Researcher: One phenylalanine gives this target site its character: a large aromatic ring on a helix, in a neighbourhood crowded with charged side chains. The target is a GGDEF domain-containing protein from Holdemanella, and the binder is a 70-residue minibinder. These are the two sequences we start from.

Target sequence: MTGILNRRSREKMIERVLNNKVSGMMCLVDCDKFKSINDMYGHMAGDEVIVAIAHTLQKSCRDKDVVMRLGGDEFVLFIPGVTERKCANAFFKRLFENLKQIQIESIKDHPIIMSLGACIYDGKEELTFDELYCRADMAMYQSKKVEGYSATIYKKK
Starting binder sequence: LSGYPEIRDPSGRVWYVVEYDPADPDFSGTELWLMRLDDDGEIAAVRLVIRPSERYRRQLRAAIARGELR

Predicted structure:
């Protein structure tokens, strides 16, 4: 019950940002094969991974950026002002450089790999959180098709 | 515009090799920065491959043999 209410509150915070027509980029971030980490090393190790990812995402973002955890190993970012793909690429490179530095002694033989799905919001289209999330999730699906760190930017077909 | 060598992932999609460490001749310790473009030539995806598999290393060696990499 409380976890569900927390998620809706975080979603409404992002929806307020979108209602103000703030252009930017939404990113979904997910740890590849996170269940395998829990299965192999136990839930305490998985929790260490989640904490490390959360701290790294926060460090990689500015004060005006929104960082929130949806649950499990899934995070959502909103990065105001990133509306060009060249700028999105620069953000992805910085984020991957930071994420690859995560080292957790108890799982040092298991790489922590992250996949991203991104959708650029131009501030003109009327979109809800769910609609923007759905587009970023479609891009995430493409990122999950390859191994390694991957970020895919949604494009309407 | 693109002078970067190309490699293919297992699904057949083409990726441009935009960064690598040329001092690693067998590529076993190389990090590859890959980029895919959409039909309009805009960035569609970015990828970082740490310690690339033999599939990728083979393609990199072939690119060297063709003079596309150093």
């Amino acid at each position: 019950m409380t976890g569900i209410l927390n998620r809706r509150s975080r979603e409404k915070m992002i929806e307020r940002v979108l209602n103000n027509k703030v252009s930017g980029m939404m990113c979904l971030v997910d740890c590849d094969k996170f269940k395998s980490i829990n299965d192999m090393y136990g839930h305490m190790a998985g929790d260490e991974v989640i904490v490390a990812i959360a701290h790294t995402l926060q460090k990689s973002c500015r004060d005006k950026d929104v960082v929130m955890r949806l649950g499990g190993d899934e995070f959502v970012l909103f990065i105001p002002g990133v509306t060009e793909r060249k700028c999105a690429n620069a953000f992805f490179k910085r984020l991957f450089e930071n994420l690859k530095q995560i080292q957790i002694e108890s799982i040092k033989d298991h790489p922590i790999i992250m996949s991203l799905g991104a959708c650029i919001y131009d501030g003109k289209e009327e979109l809800t959180f769910d609609e923007l999330y759905c587009r970023a999730d479609m891009a995430m699906y493409q990122s999950k098709k390859v191994e390694g760190y991957s970020a895919t930017i949604y494009k309407k077909k | 515009l693109s002078g970067y060598p190309e490699i293919r992932d297992p699904s057949g999609r083409v990726w441009y090799v935009v960064e690598y460490d040329p001092a690693d001749p067998d590529f076993s310790g190389t990090e590859l920065w890959l980029m895919r473009l959409d039909d309009d030539g805009e960035i569609a995806a970015v990828r970082l491959v740490i310690r690339p598999s033999e599939r990728y290393r083979r393609q990199l060696r072939a690119a060297i043999a063709r003079g596309e990499l150093r």

That phenylalanine is the target's F96. How does the starting binder meet it?

Modeller: Mainly with W33 and L48, which both pack on F96. The binder's strand 4 runs beside the target's strand, with backbone hydrogen bonds from binder A44, V46 and L48 to target I153, A151 and Y149. Around that core, binder acids E19, E31, D38 and D40 pair with target K93, K100, R85 and K155. Every structure and every ranking here is computed; no measured affinity supports any of them.

Researcher: Take D40W first. In the starting design, loop residue D40 forms a salt bridge with the target's K155. What happens when tryptophan replaces it?

Modeller: The design ranks far lower than the starting one, which remains the running best. The predictions give no dependable placement for the binder, so there are no new contacts to read. A likely reason is that tryptophan has no negative charge to offer K155.

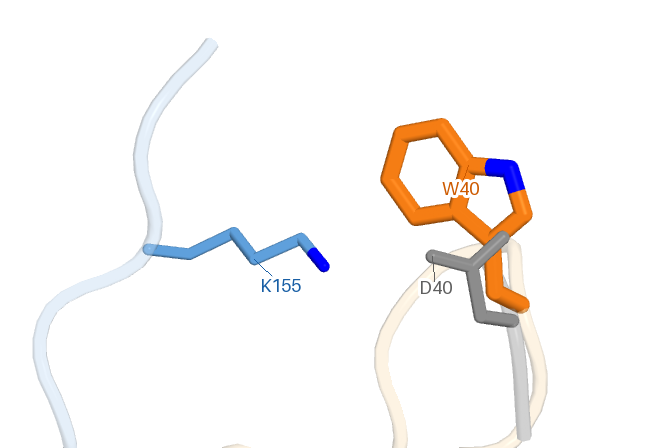
D40W, with the old side chain gray, the new one orange and the target's K155 blue. These views use one predicted model apiece and draw its polar contacts as dashes; some don't hold up in repeat predictions, and the text doesn't count them.

Researcher: Next is A45W, on strand 4. The small A45 packs on the target's T152. Does a large aromatic do more there?

Modeller: Computed binding goes down, and by a wide margin, so the running best is unchanged. Again the binder has no trustworthy position on the target. The side chain is probably too bulky for a place that alanine fills.

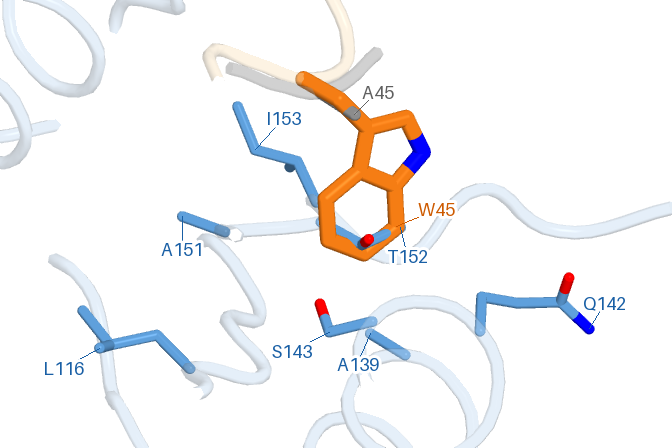
A45W, laid onto the earlier design's pose, near the target's Q142, A151, T152 and I153.

Researcher: Two residues along is R47F. R47 packs on the target's V146 and S150, and its side chain hydrogen-bonds to the backbone of E147. How does phenylalanine compare?

Modeller: It scores far below the running best, and the edit is dropped. The predicted pose is too uncertain to interpret. Phenylalanine cannot make arginine's hydrogen bond, though that alone may not account for so large a fall.

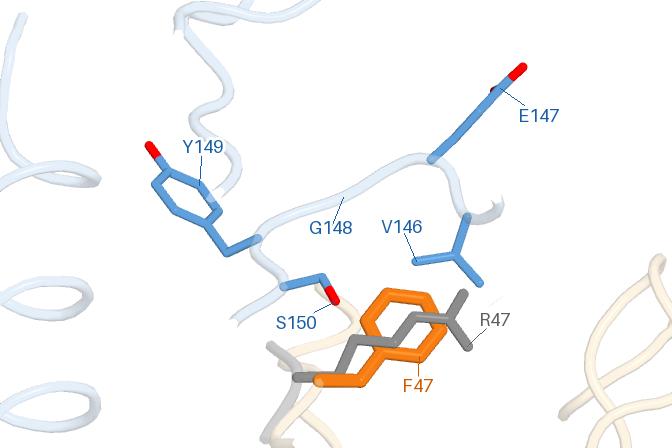
R47F, beside the target's V146, E147, G148, Y149 and S150.

Researcher: Now L48F. L48 packs on the target's F96 and Y149, and shares a backbone-to-backbone hydrogen bond with Y149. Would an aromatic suit those two aromatics?

Modeller: This design is predicted to bind much more weakly, so L48 stays. No reliable arrangement emerges. The larger, flat ring may simply not fit where leucine does.

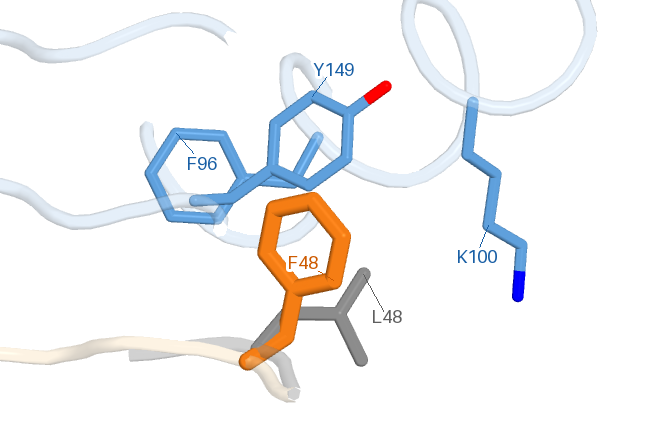
L48F, laid onto the earlier design's pose, with the target's F96, K100 and Y149.

Researcher: L48I keeps the size and greasiness of leucine and changes only the branching. Starting from the same contacts with F96 and Y149, how does it fare?

Modeller: Predicted affinity is far lower here too, and the running best stands. The binder's position is once more unresolved. Since size and greasiness are matched, the shape of the side chain may be what matters.

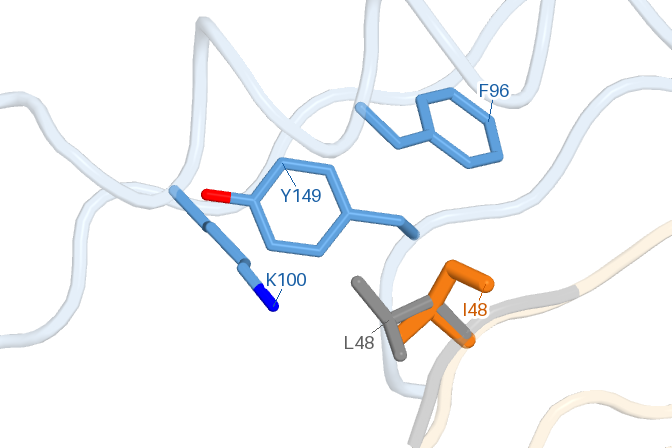
L48I, laid onto the earlier design's pose, with the target's F96, K100 and Y149.

Researcher: On to E31Y, in a loop. E31 packs on the target's K100 and forms a salt bridge with it, but it also sits near E97, a like charge. Does a neutral aromatic help?

Modeller: No, the design ranks far below the running best. There is no settled pose from which to list contacts. Tyrosine relieves the repulsion from E97 but gives up the charge pairing with K100, and its bulk may also count against it.

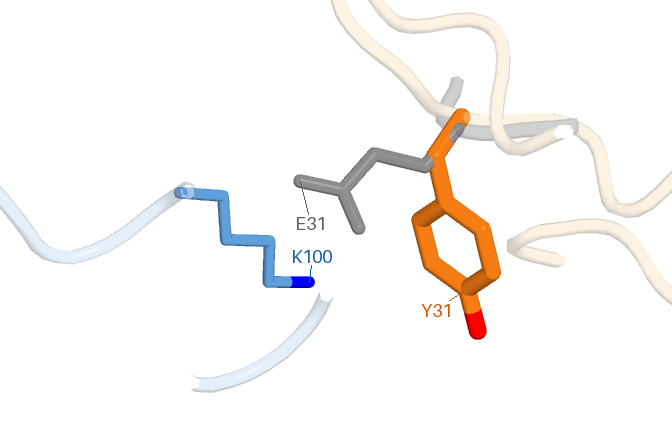
E31Y, laid onto the earlier design's pose, with the target's K100.

Researcher: W33F swaps one aromatic for a smaller one. W33, on strand 3, packs on the target's K93, F96 and E97. Is phenylalanine enough?

Modeller: Computed binding drops sharply, so W33 is kept. The predictions do not agree on where this binder sits. Phenylalanine is still aromatic, but it has less surface to cover those three residues.

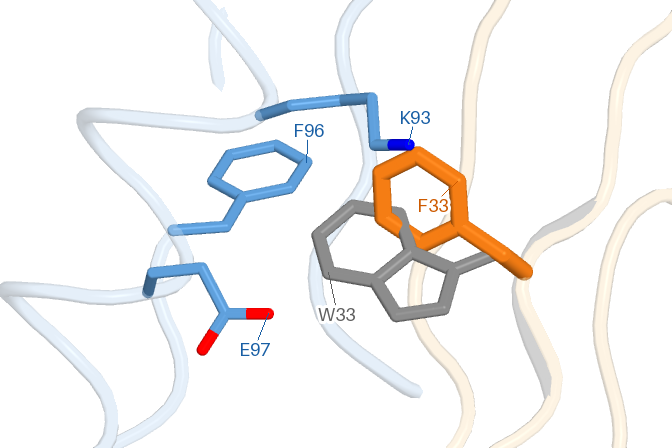
W33F, laid onto the earlier design's pose, with the target's K93, F96 and E97.

Researcher: V49N is at the end of strand 4, where V49 only grazes the target's E147. Does a polar residue change much?

Modeller: It does: the design scores far below the running best, with no usable pose. Such a slight contact cannot explain so large a loss, and the cause stays open.

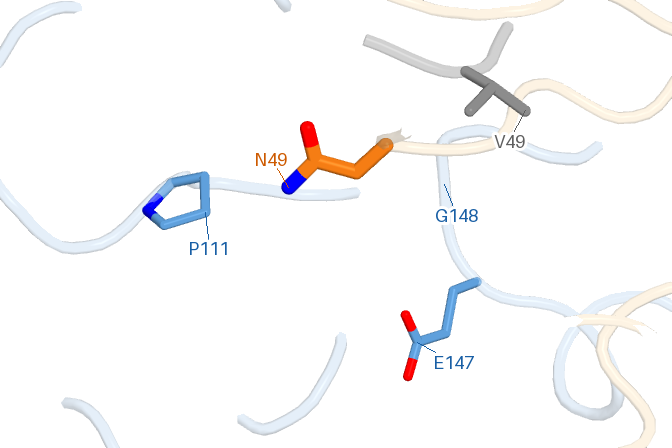
V49N, laid onto the earlier design's pose, near the target's P111, E147 and G148.

Researcher: Back to position 48 with L48V, a shorter greasy side chain in place of the leucine on F96 and Y149. What do the predictions say?

Modeller: They place it far lower than the running best, and the binding position is again unclear. Valine is smaller than leucine, so it probably covers less of F96 and Y149.

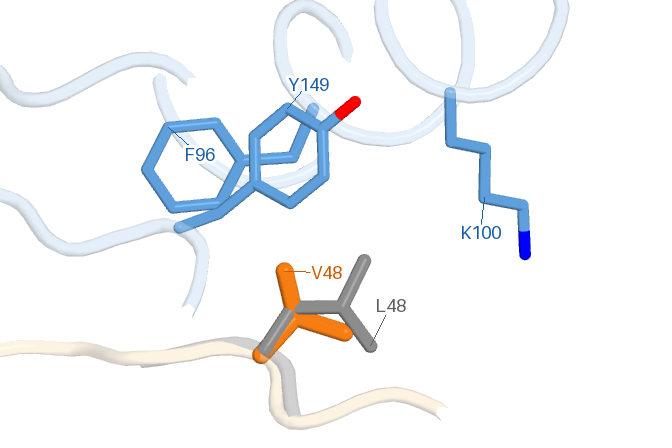
L48V, laid onto the earlier design's pose, with the target's F96, K100 and Y149.

Researcher: D9M is on strand 1. D9 makes marginal contact with the target's V146. Would a long, greasy methionine reach it better?

Modeller: The design is predicted to bind more weakly, though the drop is smaller than those before it. M9 holds no lasting contact with the target. So little was touching beforehand that the contacts hardly explain the result.

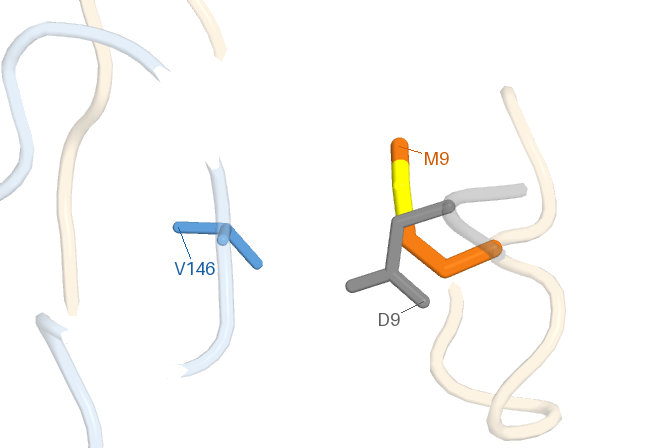
D9M, near the target's V146.

Researcher: A44I returns to strand 4. A44 offers the target only its backbone, in a hydrogen bond with I153. What does a larger greasy side chain do?

Modeller: It ranks far higher, and A44I becomes the running best. The backbone bond to I153 remains, and I44 now packs on the target's K155. Elsewhere, L48 gains packing on K100 while I43 loses its packing on R85. Isoleucine probably helps by covering the greasy part of K155's long side chain.

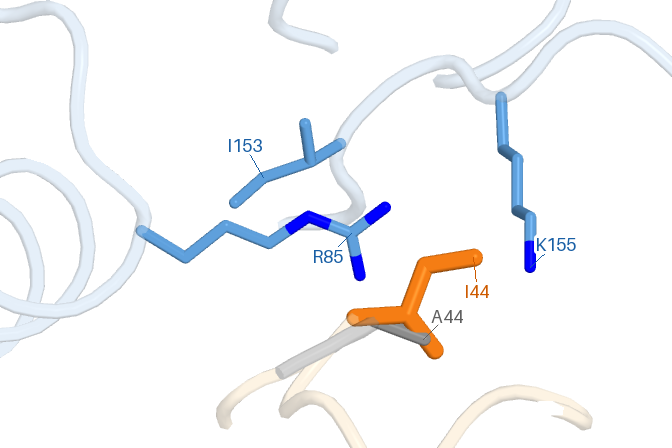
A44I, with the target's R85, I153 and K155.

Researcher: With I44 in place, consider I43L next door. I43 makes a backbone hydrogen bond to the target's R85 and packs on N89. Is leucine an equal substitute?

Modeller: Far from it: predicted affinity is much lower, and I43 stays. L43 keeps the backbone bond and packs on R85, N89 and I153, which looks like more contact. But D38 loses its salt bridge with R85, W33 shifts from E97 towards N89 and F92, D9 leaves V146, and E31 ends up near the like-charged E97. The lost charge pairing is a plausible part of the cost.

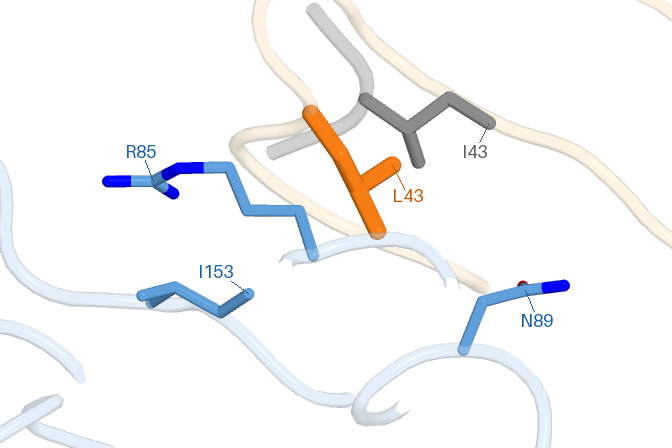
I43L, with the target's R85, N89 and I153.

Researcher: R47A takes nearly everything away from R47, which packs on the target's V146 and S150 and hydrogen-bonds to the backbone of E147. Can the design spare it?

Modeller: It can. Computed binding goes up, and the running best now carries A44I and R47A. A47 packs only on S150, but binder W15 now packs on V146, while R13 packs on K145 and hydrogen-bonds to the backbone of Q142. A small residue may leave its neighbours room to reach the target.

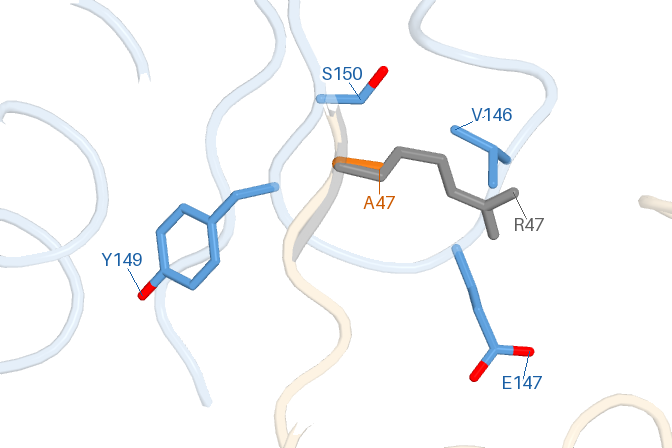
R47A, with the target's V146, E147, Y149 and S150.

Researcher: In a loop, S53N replaces a residue that bonds to the target's E147 through both its backbone and its side chain. Does asparagine hold on as well?

Modeller: The two designs score about level, so the edit is not carried forward. N53 keeps a hydrogen bond to E147 but loses the backbone one, and binder V49 and Y56 no longer pack on E147. One polar side chain stands in for another, which may be why little changes.

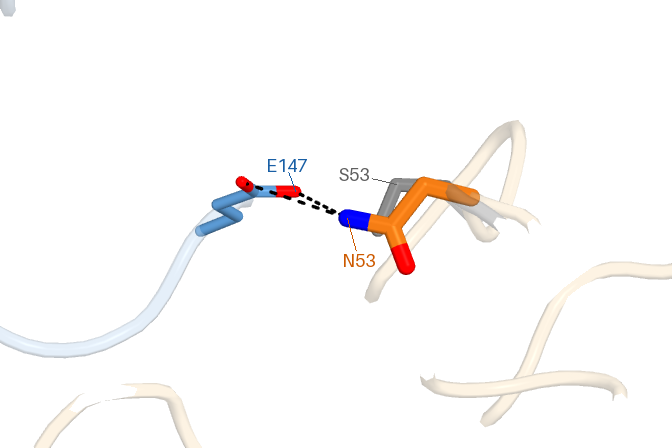
S53N, with the target's E147.

Researcher: The next design makes two edits at once, P10S and M35Y. P10 hardly meets the target's K145, and M35 has no stable contact. What does the pair do?

Modeller: The pair scores above the running best and replaces it, so P10S and M35Y join A44I and R47A. S10 hydrogen-bonds to the backbone of K145 through both its backbone and its side chain, and Y35 hydrogen-bonds to K93. D9 also packs on K145, R13 on Q142 and I44 on R85. Both new residues bring polar groups that the old side chains lacked, but nothing here separates their shares.

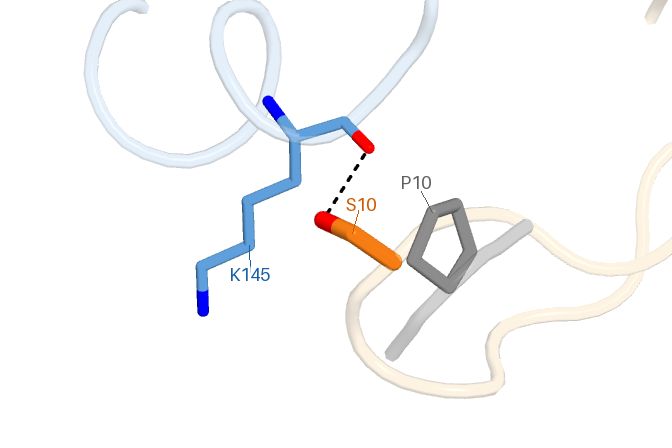
P10S, from the design that also carries M35Y, with the target's K145.

Researcher: W33E goes back to the tryptophan on K93, F96 and E97. Could a negative charge facing K93 make up for the ring?

Modeller: It ranks far lower, and W33 remains. E33 does form a salt bridge with K93, and S28 and T30 gain hydrogen bonds to K100. But the packing on F96 is gone, as is E31's salt bridge with K100, and I43's backbone bond moves from R85 to N89. One charge pair probably cannot replace a broad aromatic surface on F96.

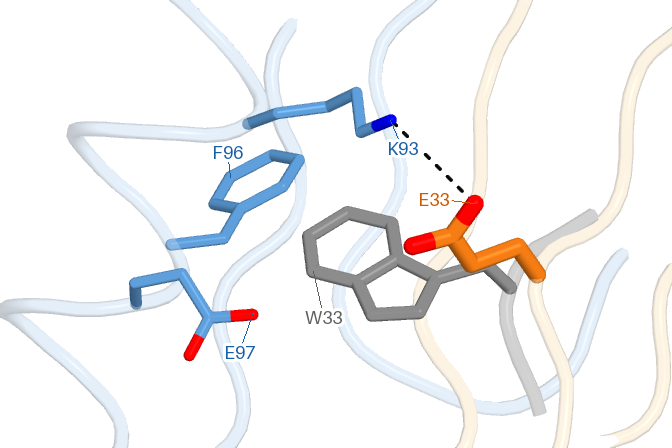
W33E, with the target's K93, F96 and E97.

Researcher: A45M tests a longer, flexible side chain where A45 packs on T152. How does it compare?

Modeller: It is predicted to bind more weakly than the running best, so A45 stays. M45 still packs on T152, and E19 gains a salt bridge with K93. Against that, D9 loses its packing on K145 and V146, and S10 its backbone-to-backbone bond with K145. The extra bulk may disturb that nearby edge.

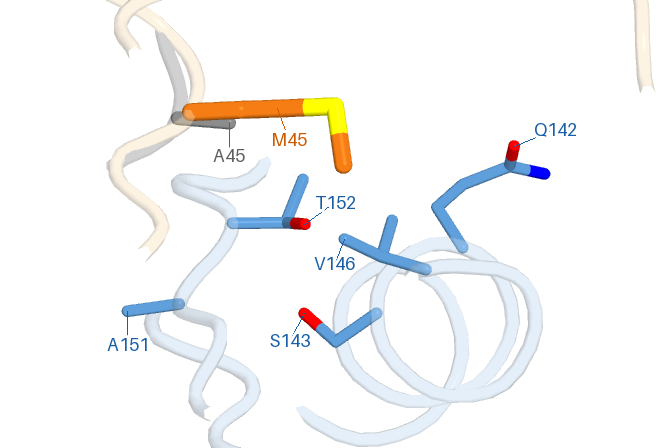
A45M, near the target's Q142, S143, V146, A151 and T152.

Researcher: E31Q removes the charge but keeps the length. E31 has its salt bridge with the target's K100. Does neutral glutamine cope?

Modeller: There is little to choose between them in predicted affinity, and the running best is kept. Q31 hydrogen-bonds to K100 instead. A polar side chain of similar size seems to serve about as well as a charged one.

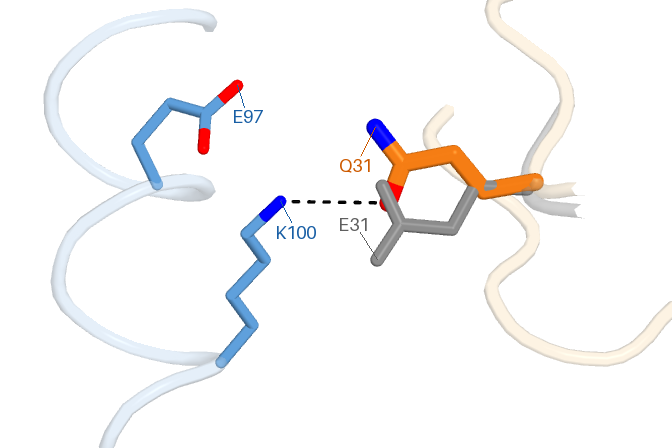
E31Q, with the target's E97 and K100.

Researcher: E42K reverses a charge. E42, in a loop, lies at the fringe of the target's R85. Does the sign matter there?

Modeller: It appears to: the design falls far below the running best. K42 has the same faint contact with R85, while D9 loses its packing on K145 and V146, and S10 its backbone-to-backbone bond with K145. Putting a positive charge near R85 is a plausible cause.

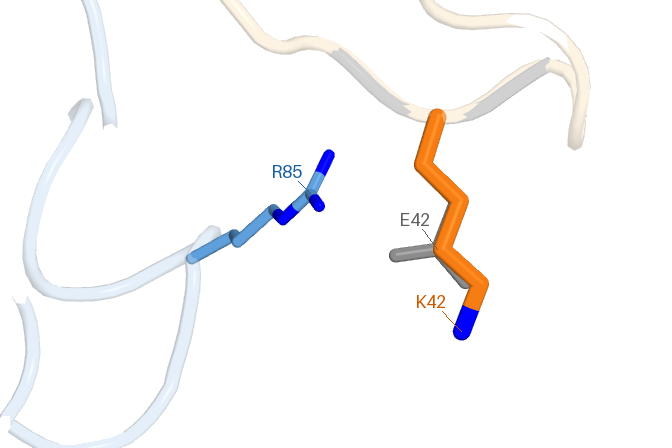
E42K, with the target's R85.

Researcher: Which design stands as the overall best?

Modeller: The one carrying P10S, M35Y, A44I and R47A, which ranks far above the starting design.

Overall best binder sequence: LSGYPEIRDSSGRVWYVVEYDPADPDFSGTELWLYRLDDDGEIIAVALVIRPSERYRRQLRAAIARGELR

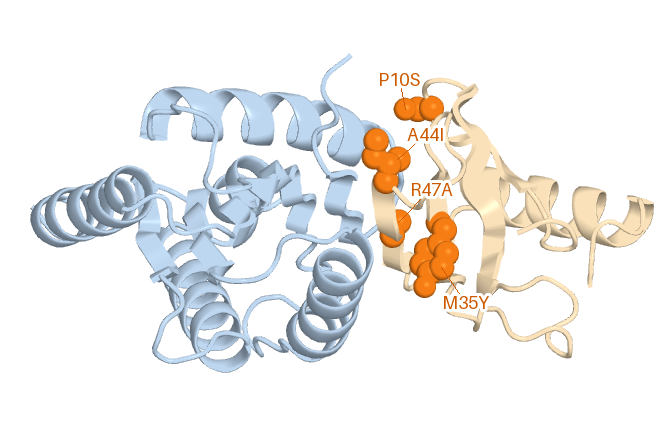
The whole final complex, target pale blue and binder pale orange, with the side chains that differ from the start as orange spheres.

Researcher: So what does this target want from a binder?

Modeller: The predictions favor a broad aromatic on F96. That is W33, where neither phenylalanine nor glutamate will do. Beside it, position 48 wants leucine specifically, since phenylalanine, isoleucine and valine all rank far lower.

Along the strand that pairs with the target's Y149 to I153, size matters residue by residue. Position 44 favors isoleucine over alanine, against K155. Position 45 favors alanine, with methionine worse and tryptophan far worse. Position 47 also favors alanine, over both arginine and phenylalanine. Position 43 favors isoleucine over leucine.

Researcher: And the charges around the edge?

Modeller: The target's R85, K93, K100, K145 and K155 favor acidic or polar partners. D40 is better kept than made tryptophan, and position 31 accepts glutamate or glutamine but not tyrosine. Avoid a lysine at position 42, near R85. Serine at 10 and tyrosine at 35 help as a pair, with their separate shares unknown. Serine or asparagine serves at 53, facing E147. D9 and V49 are also best left alone, since D9M and V49N both rank lower, though the contacts don't show why.